The target is peptidyl-tRNA hydrolase from Diptera.

Target sequence: MPTSSSILQKFLSNGLAFGKSTKLALVVRTDLKMSKGKTAAQCAHAAVMCYQSSVQGTKLQNAILQRWCRLGQPKIVLRVDNFEQLNSLERQAQESNVVAALVRDAGRTQLESGTATVLGLGPAPAEDLDKLVAHLKLL

Starting minibinder sequence: SRERDRRIDAALRRQLAAKRREVRELARQVLAAEGIDPARTERLKRRLEQVLDEAIAIDLELVDRKVARQ

Modelled complex:
Amino acid sequence: MPTSSSILQKFLSNGLAFGKSTKLALVVRTDLKMSKGKTAAQCAHAAVMCYQSSVQGTKLQNAILQRWCRLGQPKIVLRVDNFEQLNSLERQAQESNVVAALVRDAGRTQLESGTATVLGLGPAPAEDLDKLVAHLKLL
Amino acid sequence: SRERDRRIDAALRRQLAAKRREVRELARQVLAAEGIDPARTERLKRRLEQVLDEAIAIDLELVDRKVARQ
């Protein structure tokens, strides 16, 4: 797949930067008041979606995934207040060429079908993720 | 030996640094040519993909060597 203009501009700003560490961020929407078990399942779903997207993504995304797996798949779970914050993060990640996977609930328990619940970001270099999420609090 | 490992890792890091500089230069050239010279743009993109493959292989070798020593 050819390299896009936005990826090229990222290379200009920091070259080819894998960073010293890679991680996956899982951003949970707290206004839904999901149970602990539901939250855990939605986070797991987001992580699997991020993995799948990275496998199917660009050469660089695949390389970051391989690095992340070899280094122990570190994850951090964060929170936002509502859908608008979650949606804004997804768009920012896409603009920065960070894998973003938005989990939508199937409607089996607690929530209407299609409700956005968790956003997975990455795996990505910690530097790239911190630009998106360093201001967020842990869940 | 630990000294041989250090020399190998240092050589790989130097090679990776050179590839990183080449990626940056190629990215600049692609952006300058895009929308102006389609044939040159595609040639530069192919070269960029090749250099990315080389850089990724060096990086993952360094990661594998680090993991093997832990």
């Amino acid at each position: 797949m050819p390299t896009s203009s936005s990826i090229l501009q990222k290379f200009l700003s920091n070259g080819l930067a894998f960073g010293k560490s890679t991680k996956l961020a899982l951003v949970v929407r707290t206004d839904l008041k999901m149970s602990k078990g539901k939250t855990a399942a939605q986070c797991a779903h987001a992580a699997v979606m991020c993995y799948q997207s990275s496998v199917q993504g660009t050469k660089l995304q695949n390389a970051i995934l391989q690095r992340w797996c070899r280094l122990g798949q570190p994850k951090i779970v964060l929170r936002v207040d509502n859908f608008e914050q979650l949606n804004s993060l997804e768009r920012q990640a896409q603009e920065s060429n960070v894998v973003a996977a938005l989990v939508r609930d199937a409607g089996r328990t607690q929530l209407e079908s299609g409700t956005a619940t968790v956003l997975g970001l990455g795996p990505a270099p910690a530097e790239d993720l911190d630009k998106l999420v360093a201001h967020l609090k842990l869940l | 030996s630990r000294e041989r490992d250090r020399r190998i890792d240092a050589a790989l890091r130097r090679q990776l640094a050179a590839k990183r500089r080449e990626v940056r230069e190629l990215a600049r050239q692609v952006l300058a040519a895009e929308g102006i010279d389609p044939a040159r743009t595609e040639r530069l993109k192919r070269r960029l993909e090749q250099v990315l493959d080389e850089a990724i292989a060096i990086d993952l070798e360094l990661v594998d060597r680090k993991v093997a020593r832990q």

All structures and effects on binding described here were predicted by computer, and none was measured.

## Mutant 1: positions 31, 34 and 53

The starting design served as the reference, the best design so far, and received Leu31→Met, Glu34→Lys and Asp53→Thr. Leu31 had rested against the target's Leu8 and Leu12, Glu34 had grazed its Leu8, and Asp53 had formed a salt bridge with its Lys59. The modelled interaction became much weaker, with no reliable placement of the binder. Losing the salt bridge may have contributed, but the three effects could not be separated.

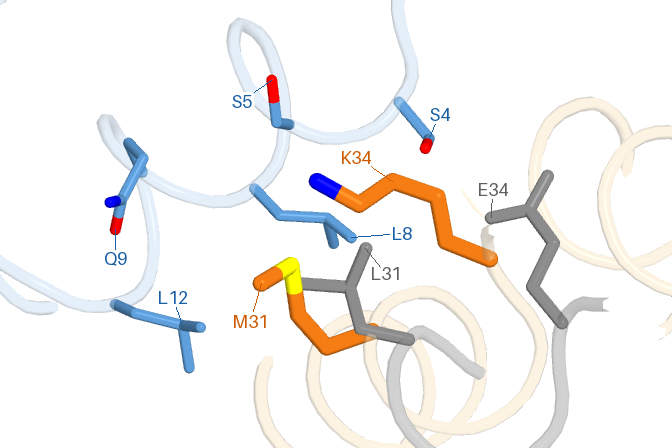
Leu31→Met and Glu34→Lys near target Ser5, Leu8 and Leu12, with old side chains in gray, new ones in orange and target residues in blue. Throughout, dashed lines are the polar contacts of just the one model drawn; the text counts only contacts that most of the models share.

## Mutant 2: positions 34, 48 and 60

This mutant combined Glu34→Arg, Leu48→Phe and Leu60→Asn. Glu34 and Leu48 had been marginal contacts near target Leu8, whereas Leu60 had lain against target Gln66, Arg67 and Arg70. The predicted interaction weakened. Arg34 hydrogen-bonded to target Ser5 and Phe48 met target Leu8 and Phe11, but Asn60 hardly reached target Arg70. The packing lost with this small polar residue probably outweighed the gains.

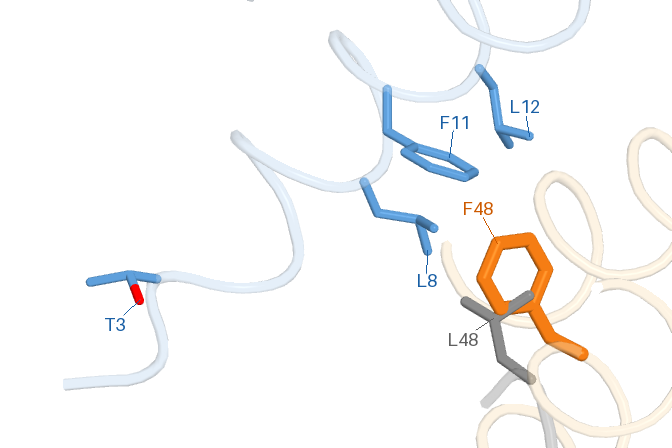
Leu48→Phe beside target Thr3, Leu8, Phe11 and Leu12.

## Mutant 3: positions 28, 55 and 59

The changes were Arg28→Glu, Ala55→Tyr and Asp59→Lys. Arg28 had touched target Leu12, Ala55 had brushed target Leu16, and Asp59 had sat against target Phe18 while pairing with target Arg67. A much weaker modelled interaction followed, without a trustworthy bound structure. Lysine at 59 would face a like charge in that arginine, making repulsion a plausible cause.

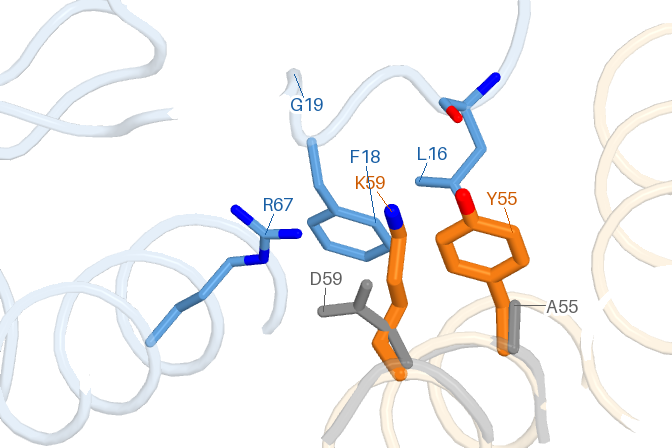
Asp59→Lys and Ala55→Tyr laid onto the reference pose, near target Leu16, Phe18 and Arg67.

## Mutant 4: position 52

Leu52→His alone altered a residue of the binder's second helix that had contacted target Phe11 and Leu16. The modelled interaction got weaker. His52 kept Phe11 but traded Leu16 for the target's Leu60, and binder Arg20 lost its hydrogen bond to the target backbone. A polar ring probably suited this greasy patch less well than leucine.

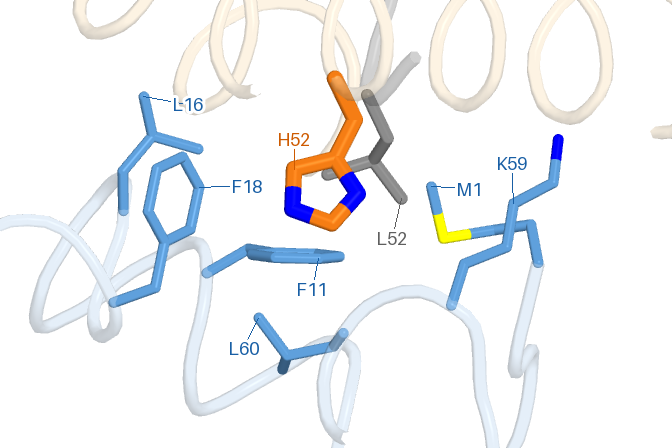
Leu52→His among target Phe11, Leu16, Phe18 and Leu60.

## Mutant 5: positions 34, 55 and 63

Glu34→Leu and Ala55→Gln replaced residues that had scarcely reached the target, while Val63→Ile replaced one nestled against its Arg67, Arg70 and Leu71. In the model the interaction weakened sharply. No dependable arrangement emerged, so there were no contacts to explain the loss.

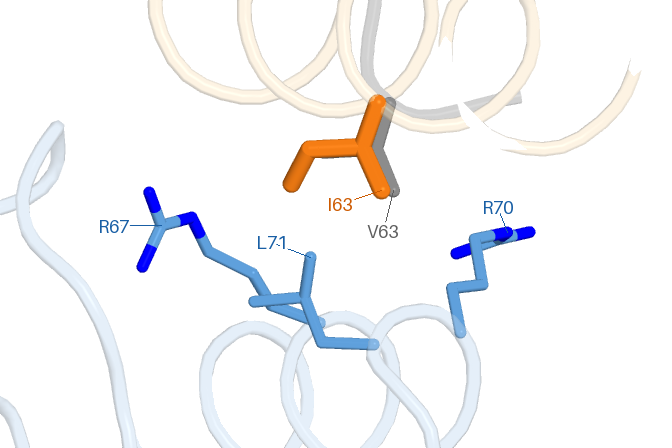
Val63→Ile beside target Arg67, Arg70 and Leu71.

## Mutant 6: positions 28, 45 and 59

Arg28→Pro, Lys45→His and Asp59→Leu came together. The old residues had, respectively, leaned on target Leu12, skimmed target Thr3 and formed the salt bridge to target Arg67. The predicted interaction was far weaker and the binder's position uncertain. Proline tends to break helices and leucine cannot pair with a charge, so either could have been responsible.

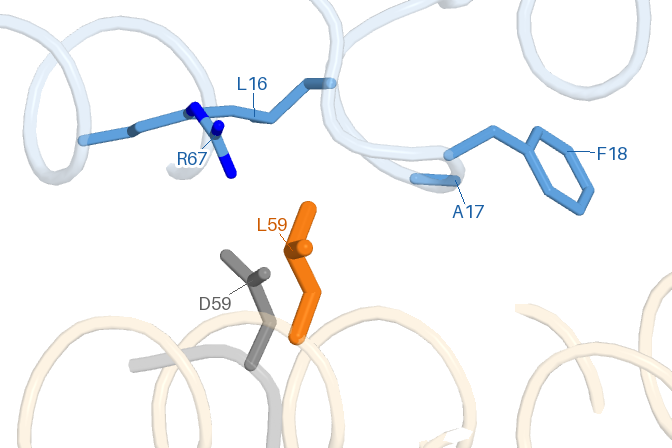
Asp59→Leu near target Leu16, Phe18 and Arg67.

## Mutant 7: positions 52, 60 and 64

The second helix received Leu52→Arg, Leu60→Ile and Asp64→Glu. Leu52 had covered target Phe11 and Leu16, Leu60 had met target Gln66, Arg67 and Arg70, and Asp64 had paired with that Arg70. The modelled interaction became much weaker, leaving no credible complex. Placing a charge in the hydrophobic patch at 52 was a likely cause, though it was not tested alone.

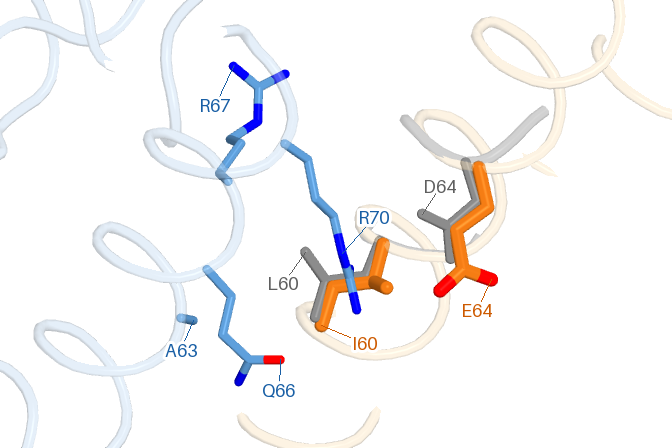
Leu60→Ile and Asp64→Glu laid onto the reference pose, near target Gln66, Arg67 and Arg70.

## Mutant 8: positions 23, 34 and 49

This mutant carried Val23→Ile, Glu34→Arg and Glu49→Asp. Val23, in the first helix, had touched target Phe11, and Glu34, in the loop, had grazed target Leu8. Glu49 had hydrogen-bonded to target Thr3 and paired with target Lys59. The modelled interaction got stronger, and the mutant became the reference.

Ile23 extended to target Gly15 and Leu16 as well as Phe11, Arg34 hydrogen-bonded to target Ser5, and Asp49 kept the salt bridge while giving up the bond to Thr3. Broader packing and the new loop contact may both have helped.

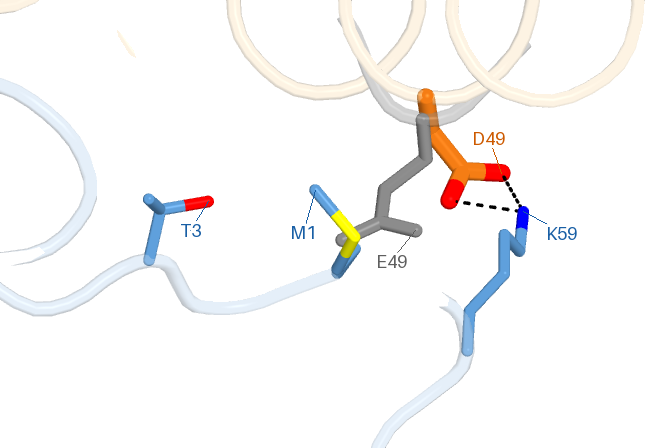
Glu49→Asp beside target Met1, Thr3 and Lys59.

## Mutant 9: position 55

Ala55→Tyr enlarged a residue that had only brushed target Leu16. The predicted interaction was essentially unchanged, and the change was not kept. Tyr55 lay against target Leu16 and Phe18, but binder Ile56 lost Phe18, and binder Ile23 and Arg24 lost target Gly15. Gains and losses seemed to cancel.

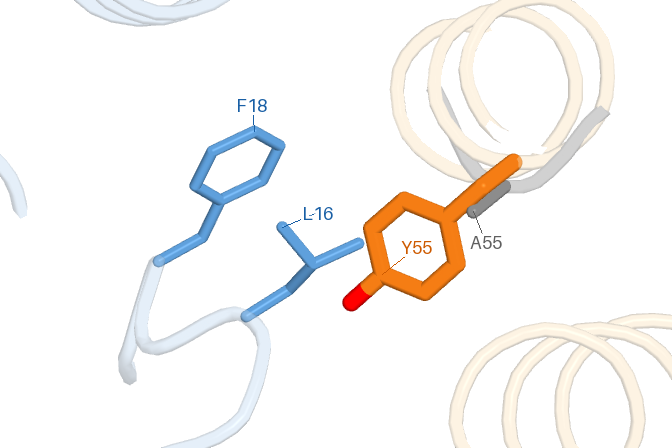
Ala55→Tyr beside target Leu16 and Phe18.

## Mutant 10: positions 23, 31 and 53

The changes were Ile23→Phe, Leu31→Met and Asp53→Leu. Ile23 had spanned target Phe11, Gly15 and Leu16, Leu31 had touched target Leu8, and Asp53 had paired with target Lys59. The modelled interaction weakened greatly. Phe23 retained only Phe11, Met31 made glancing contacts, and Leu53 lay against Lys59 without balancing its charge. Poorer packing and the missing salt bridge probably shared the blame.

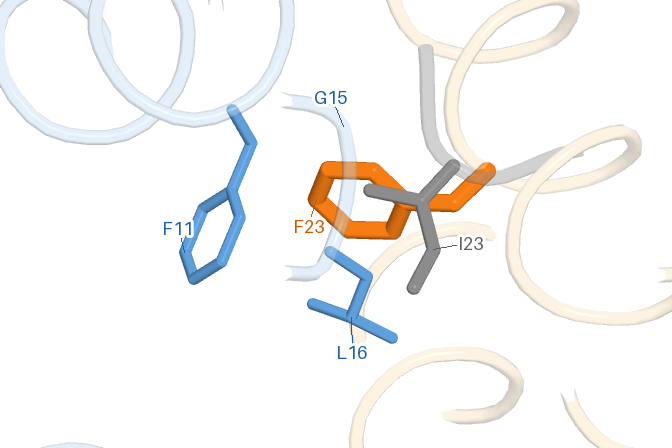
Ile23→Phe near target Phe11, Gly15 and Leu16.

## Mutant 11: positions 27, 55 and 64

Ala27→Phe was combined with Ala55→Tyr and Asp64→Gln. Ala27 had sat close against target Phe11 and Leu12, Ala55 had skimmed target Leu16, and Asp64 had formed a salt bridge with target Arg70. The result was a weaker predicted interaction. Phe27 reached target Ser5, Leu8, Gln9 and Leu12, Tyr55 met target Phe11 and Phe18, and Gln64 lost the salt bridge. That loss may have mattered, or the bulky ring at 27 may have shifted the first helix, where residues 23 and 24 let go of target Gly15.

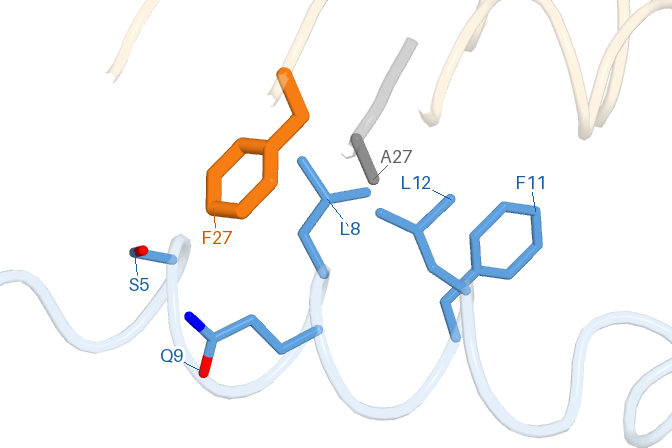
Ala27→Phe among target Ser5, Leu8, Gln9, Phe11 and Leu12.

## Mutant 12: positions 27, 45 and 52

Here the changes were Ala27→Gly, Lys45→Tyr and Leu52→Ile. Ala27 and Leu52 had both contacted target Phe11, along with its Leu12 and Leu16 respectively, while Lys45 had been peripheral. The modelled interaction got much weaker. Gly27 and Tyr45 hardly met the target, and Ile52 kept only Phe11. Glycine and the β-branched isoleucine favor helices less than the residues they replaced, which may have compounded the lost packing.

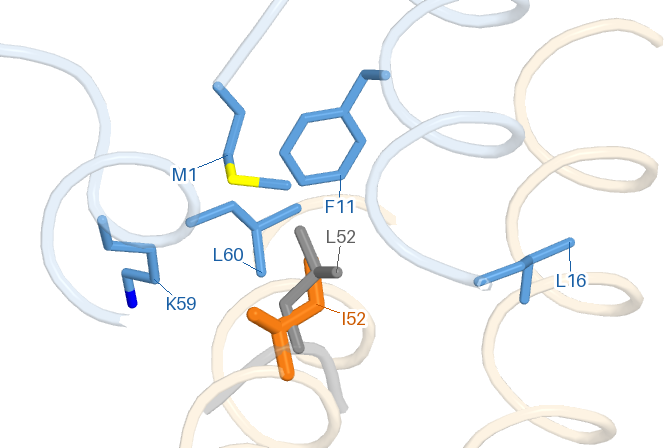
Leu52→Ile near target Phe11, Leu16, Lys59 and Leu60.

## Mutant 13: positions 20, 24 and 30

The first helix received Arg20→Leu, Arg24→Gln and Val30→Ile. Arg20 had hydrogen-bonded to the backbone of target Leu16, Arg24 had lain along target Leu12, Asn14 and Gly15, and Val30 had touched target Leu8. The predicted interaction stayed about level, so the reference stood. Leu20 met target Leu16 and Phe18, Gln24 bonded to the backbone of target Leu12, and Ile30 kept Leu8. The gains were perhaps offset by the lost Arg20 bond and by binder Leu52 leaving target Phe11 and Leu16.

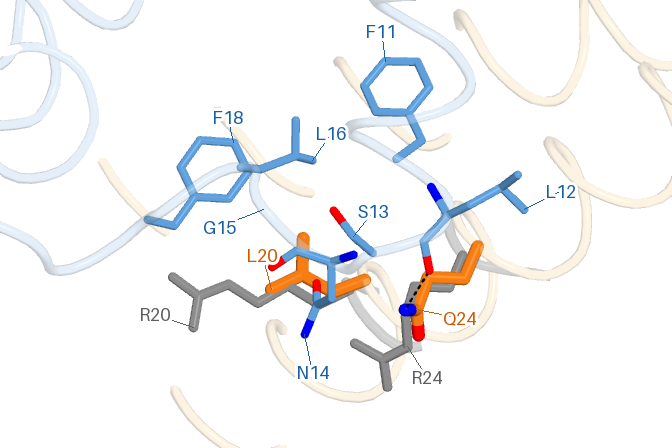
Arg24→Gln and Arg20→Leu along target Leu12, Asn14, Leu16 and Phe18.

## Mutant 14: positions 24, 52 and 55

Arg24→Gln, Leu52→Met and Ala55→Tyr were made together. Arg24 had contacted target Leu12, Asn14 and Gly15, Leu52 had covered target Phe11 and Leu16, and Ala55 had just reached that Leu16. A stronger modelled interaction made this the new reference.

Gln24 hydrogen-bonded to the backbone of target Leu12 and Ser13, and Met52 held target Phe11. Tyr55 lay on target Leu16 and Phe18 and bonded to the Leu16 backbone, which binder Arg20 released as it moved toward neighboring loop residues. Since Tyr55 alone had been neutral, its value probably depended on its surroundings.

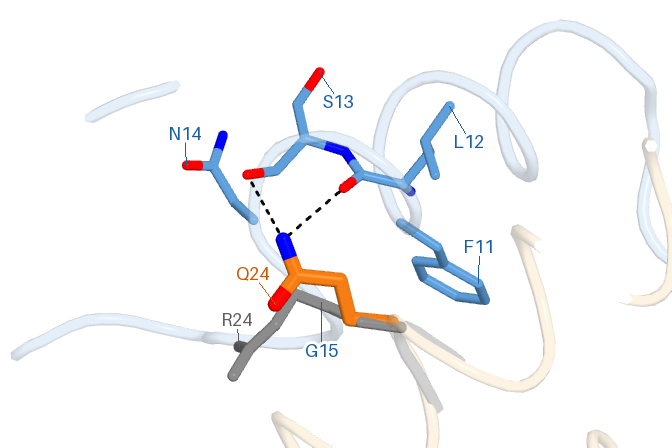
Arg24→Gln beside target Leu12, Ser13, Asn14 and Gly15.

## Mutant 15: position 60

Leu60→Phe changed only the binder residue lying against target Gln66, Arg67 and Arg70. The modelled interaction strengthened, and the change was carried forward. Phe60 kept those partners and added target Ala63, while binder Arg20 gained a hydrogen bond to target Asn14. The broad ring probably covered this helical surface better, since long polar side chains also offer carbon stems to pack against.

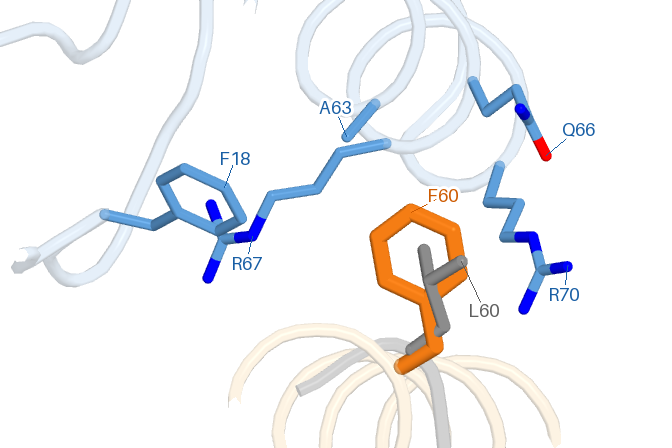
Leu60→Phe against target Ala63, Gln66, Arg67 and Arg70.

## Mutant 16: position 55

Tyr55→Leu replaced a residue that by now both touched target Leu16 and Phe18 and hydrogen-bonded to their backbone. The predicted interaction became much weaker. Leu55 kept only the packing against Phe18, and binder Arg20 lost its bonds to target Asn14. This single change suggested that, in this setting, tyrosine's reach and hydroxyl supported a network of bonds along the target loop.

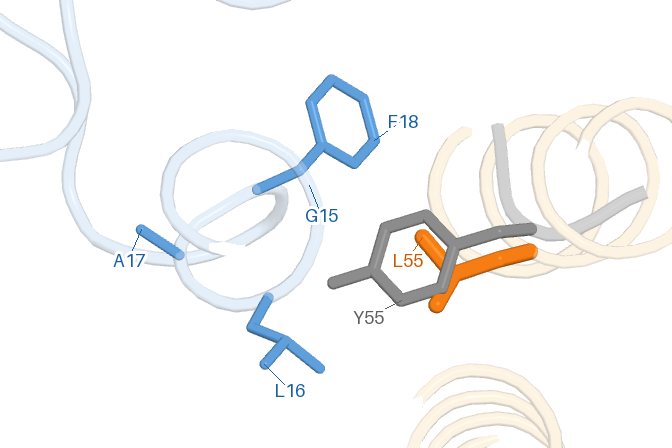
Tyr55→Leu beside target Gly15, Leu16, Ala17 and Phe18.

## Mutant 17: positions 20, 49 and 63

This mutant combined Arg20→Ser, Asp49→Trp and Val63→Tyr. Arg20 had bonded to target Asn14, Asp49 had paired with target Lys59, and Val63 had fitted against target Arg67, Arg70 and Leu71. The modelled interaction was far weaker, and the binder could not be placed reliably. Lost polar contacts and crowding by the large rings were both plausible reasons.

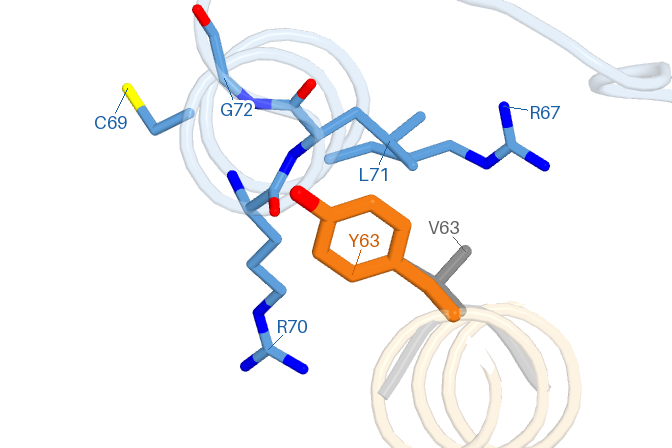
Val63→Tyr laid onto the reference pose, near target Arg67, Arg70 and Leu71.

## Mutant 18: positions 23, 59 and 60

The changes were Ile23→Leu, Asp59→Glu and Phe60→Tyr. Ile23 had touched target Phe11, Gly15 and Leu16, Asp59 had paired with target Arg67, and Phe60 had covered the helix around that arginine. The predicted interaction weakened greatly, with no convincing bound arrangement to show why. Each change preserved the general chemistry, so exact shape and length may have mattered at one or more sites.

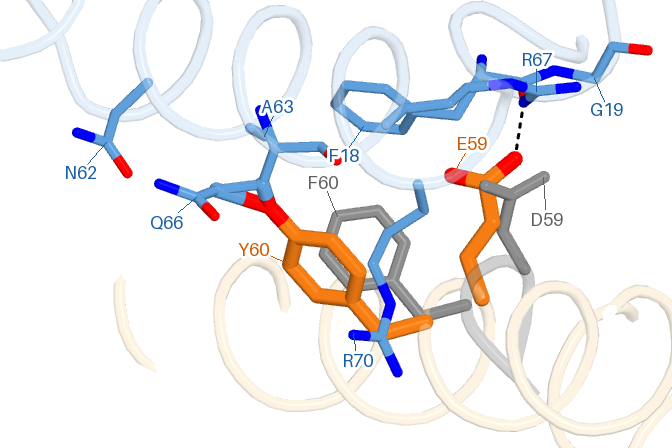
Phe60→Tyr and Asp59→Glu near target Phe18, Ala63, Gln66, Arg67 and Arg70.

## What the predictions favored

The best design was mutant 15, whose modelled interaction was much stronger than the starting design's and whose interface was predicted with confidence. It carried Val23→Ile, Arg24→Gln, Glu34→Arg, Glu49→Asp, Leu52→Met, Ala55→Tyr and Leu60→Phe.

Final sequence: SRERDRRIDAALRRQLAAKRREIQELARQVLAARGIDPARTERLKRRLDQVMDEYIAIDFELVDRKVARQ

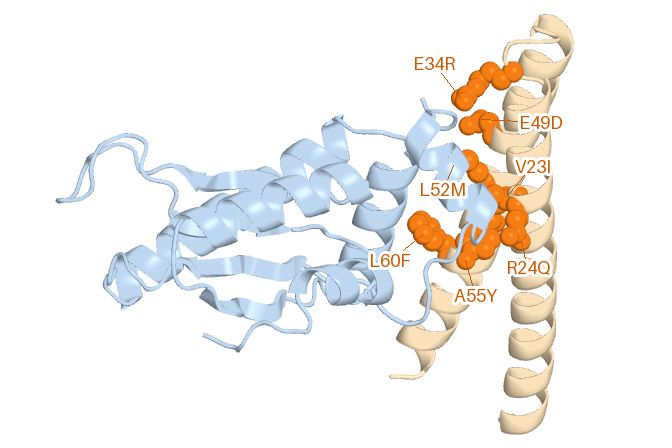
The final complex, with the target in pale blue, the binder in pale orange and side chains that differ from the start as orange spheres.

The predictions favored a hydrophobic face against the target's Leu8, Phe11, Leu12 and Leu16. The binder supplied it with Ile23, a small Ala27, Val30, Leu31, Leu48 and methionine or leucine at 52. Along the target's stretch from Leu12 to Phe18, they favored side chains able to hydrogen-bond to backbone: binder Arg20, Gln24 and especially Tyr55, which mattered once the surrounding changes were in place. Binder Arg34 added a bond to target Ser5 at the edge.

Against the target helix running from Lys59 to Leu71, the preferred binder placed Phe60 and a compact Val63 among acidic residues. Its Asp49 and Asp53 paired with target Lys59, Asp59 with target Arg67, and Asp64 with target Arg70.

Single changes gave the clearest predicted lessons: prefer phenylalanine to leucine at binder position 60, avoid histidine at 52, and do not exchange a hydrogen-bonded Tyr55 for leucine. Combined changes argued, less certainly, against removing the acidic partners of the target's positive charges, putting a charge at 52 or a small polar residue at 60, introducing large rings at 23, 27 or 63, and placing glycine or proline in the first helix.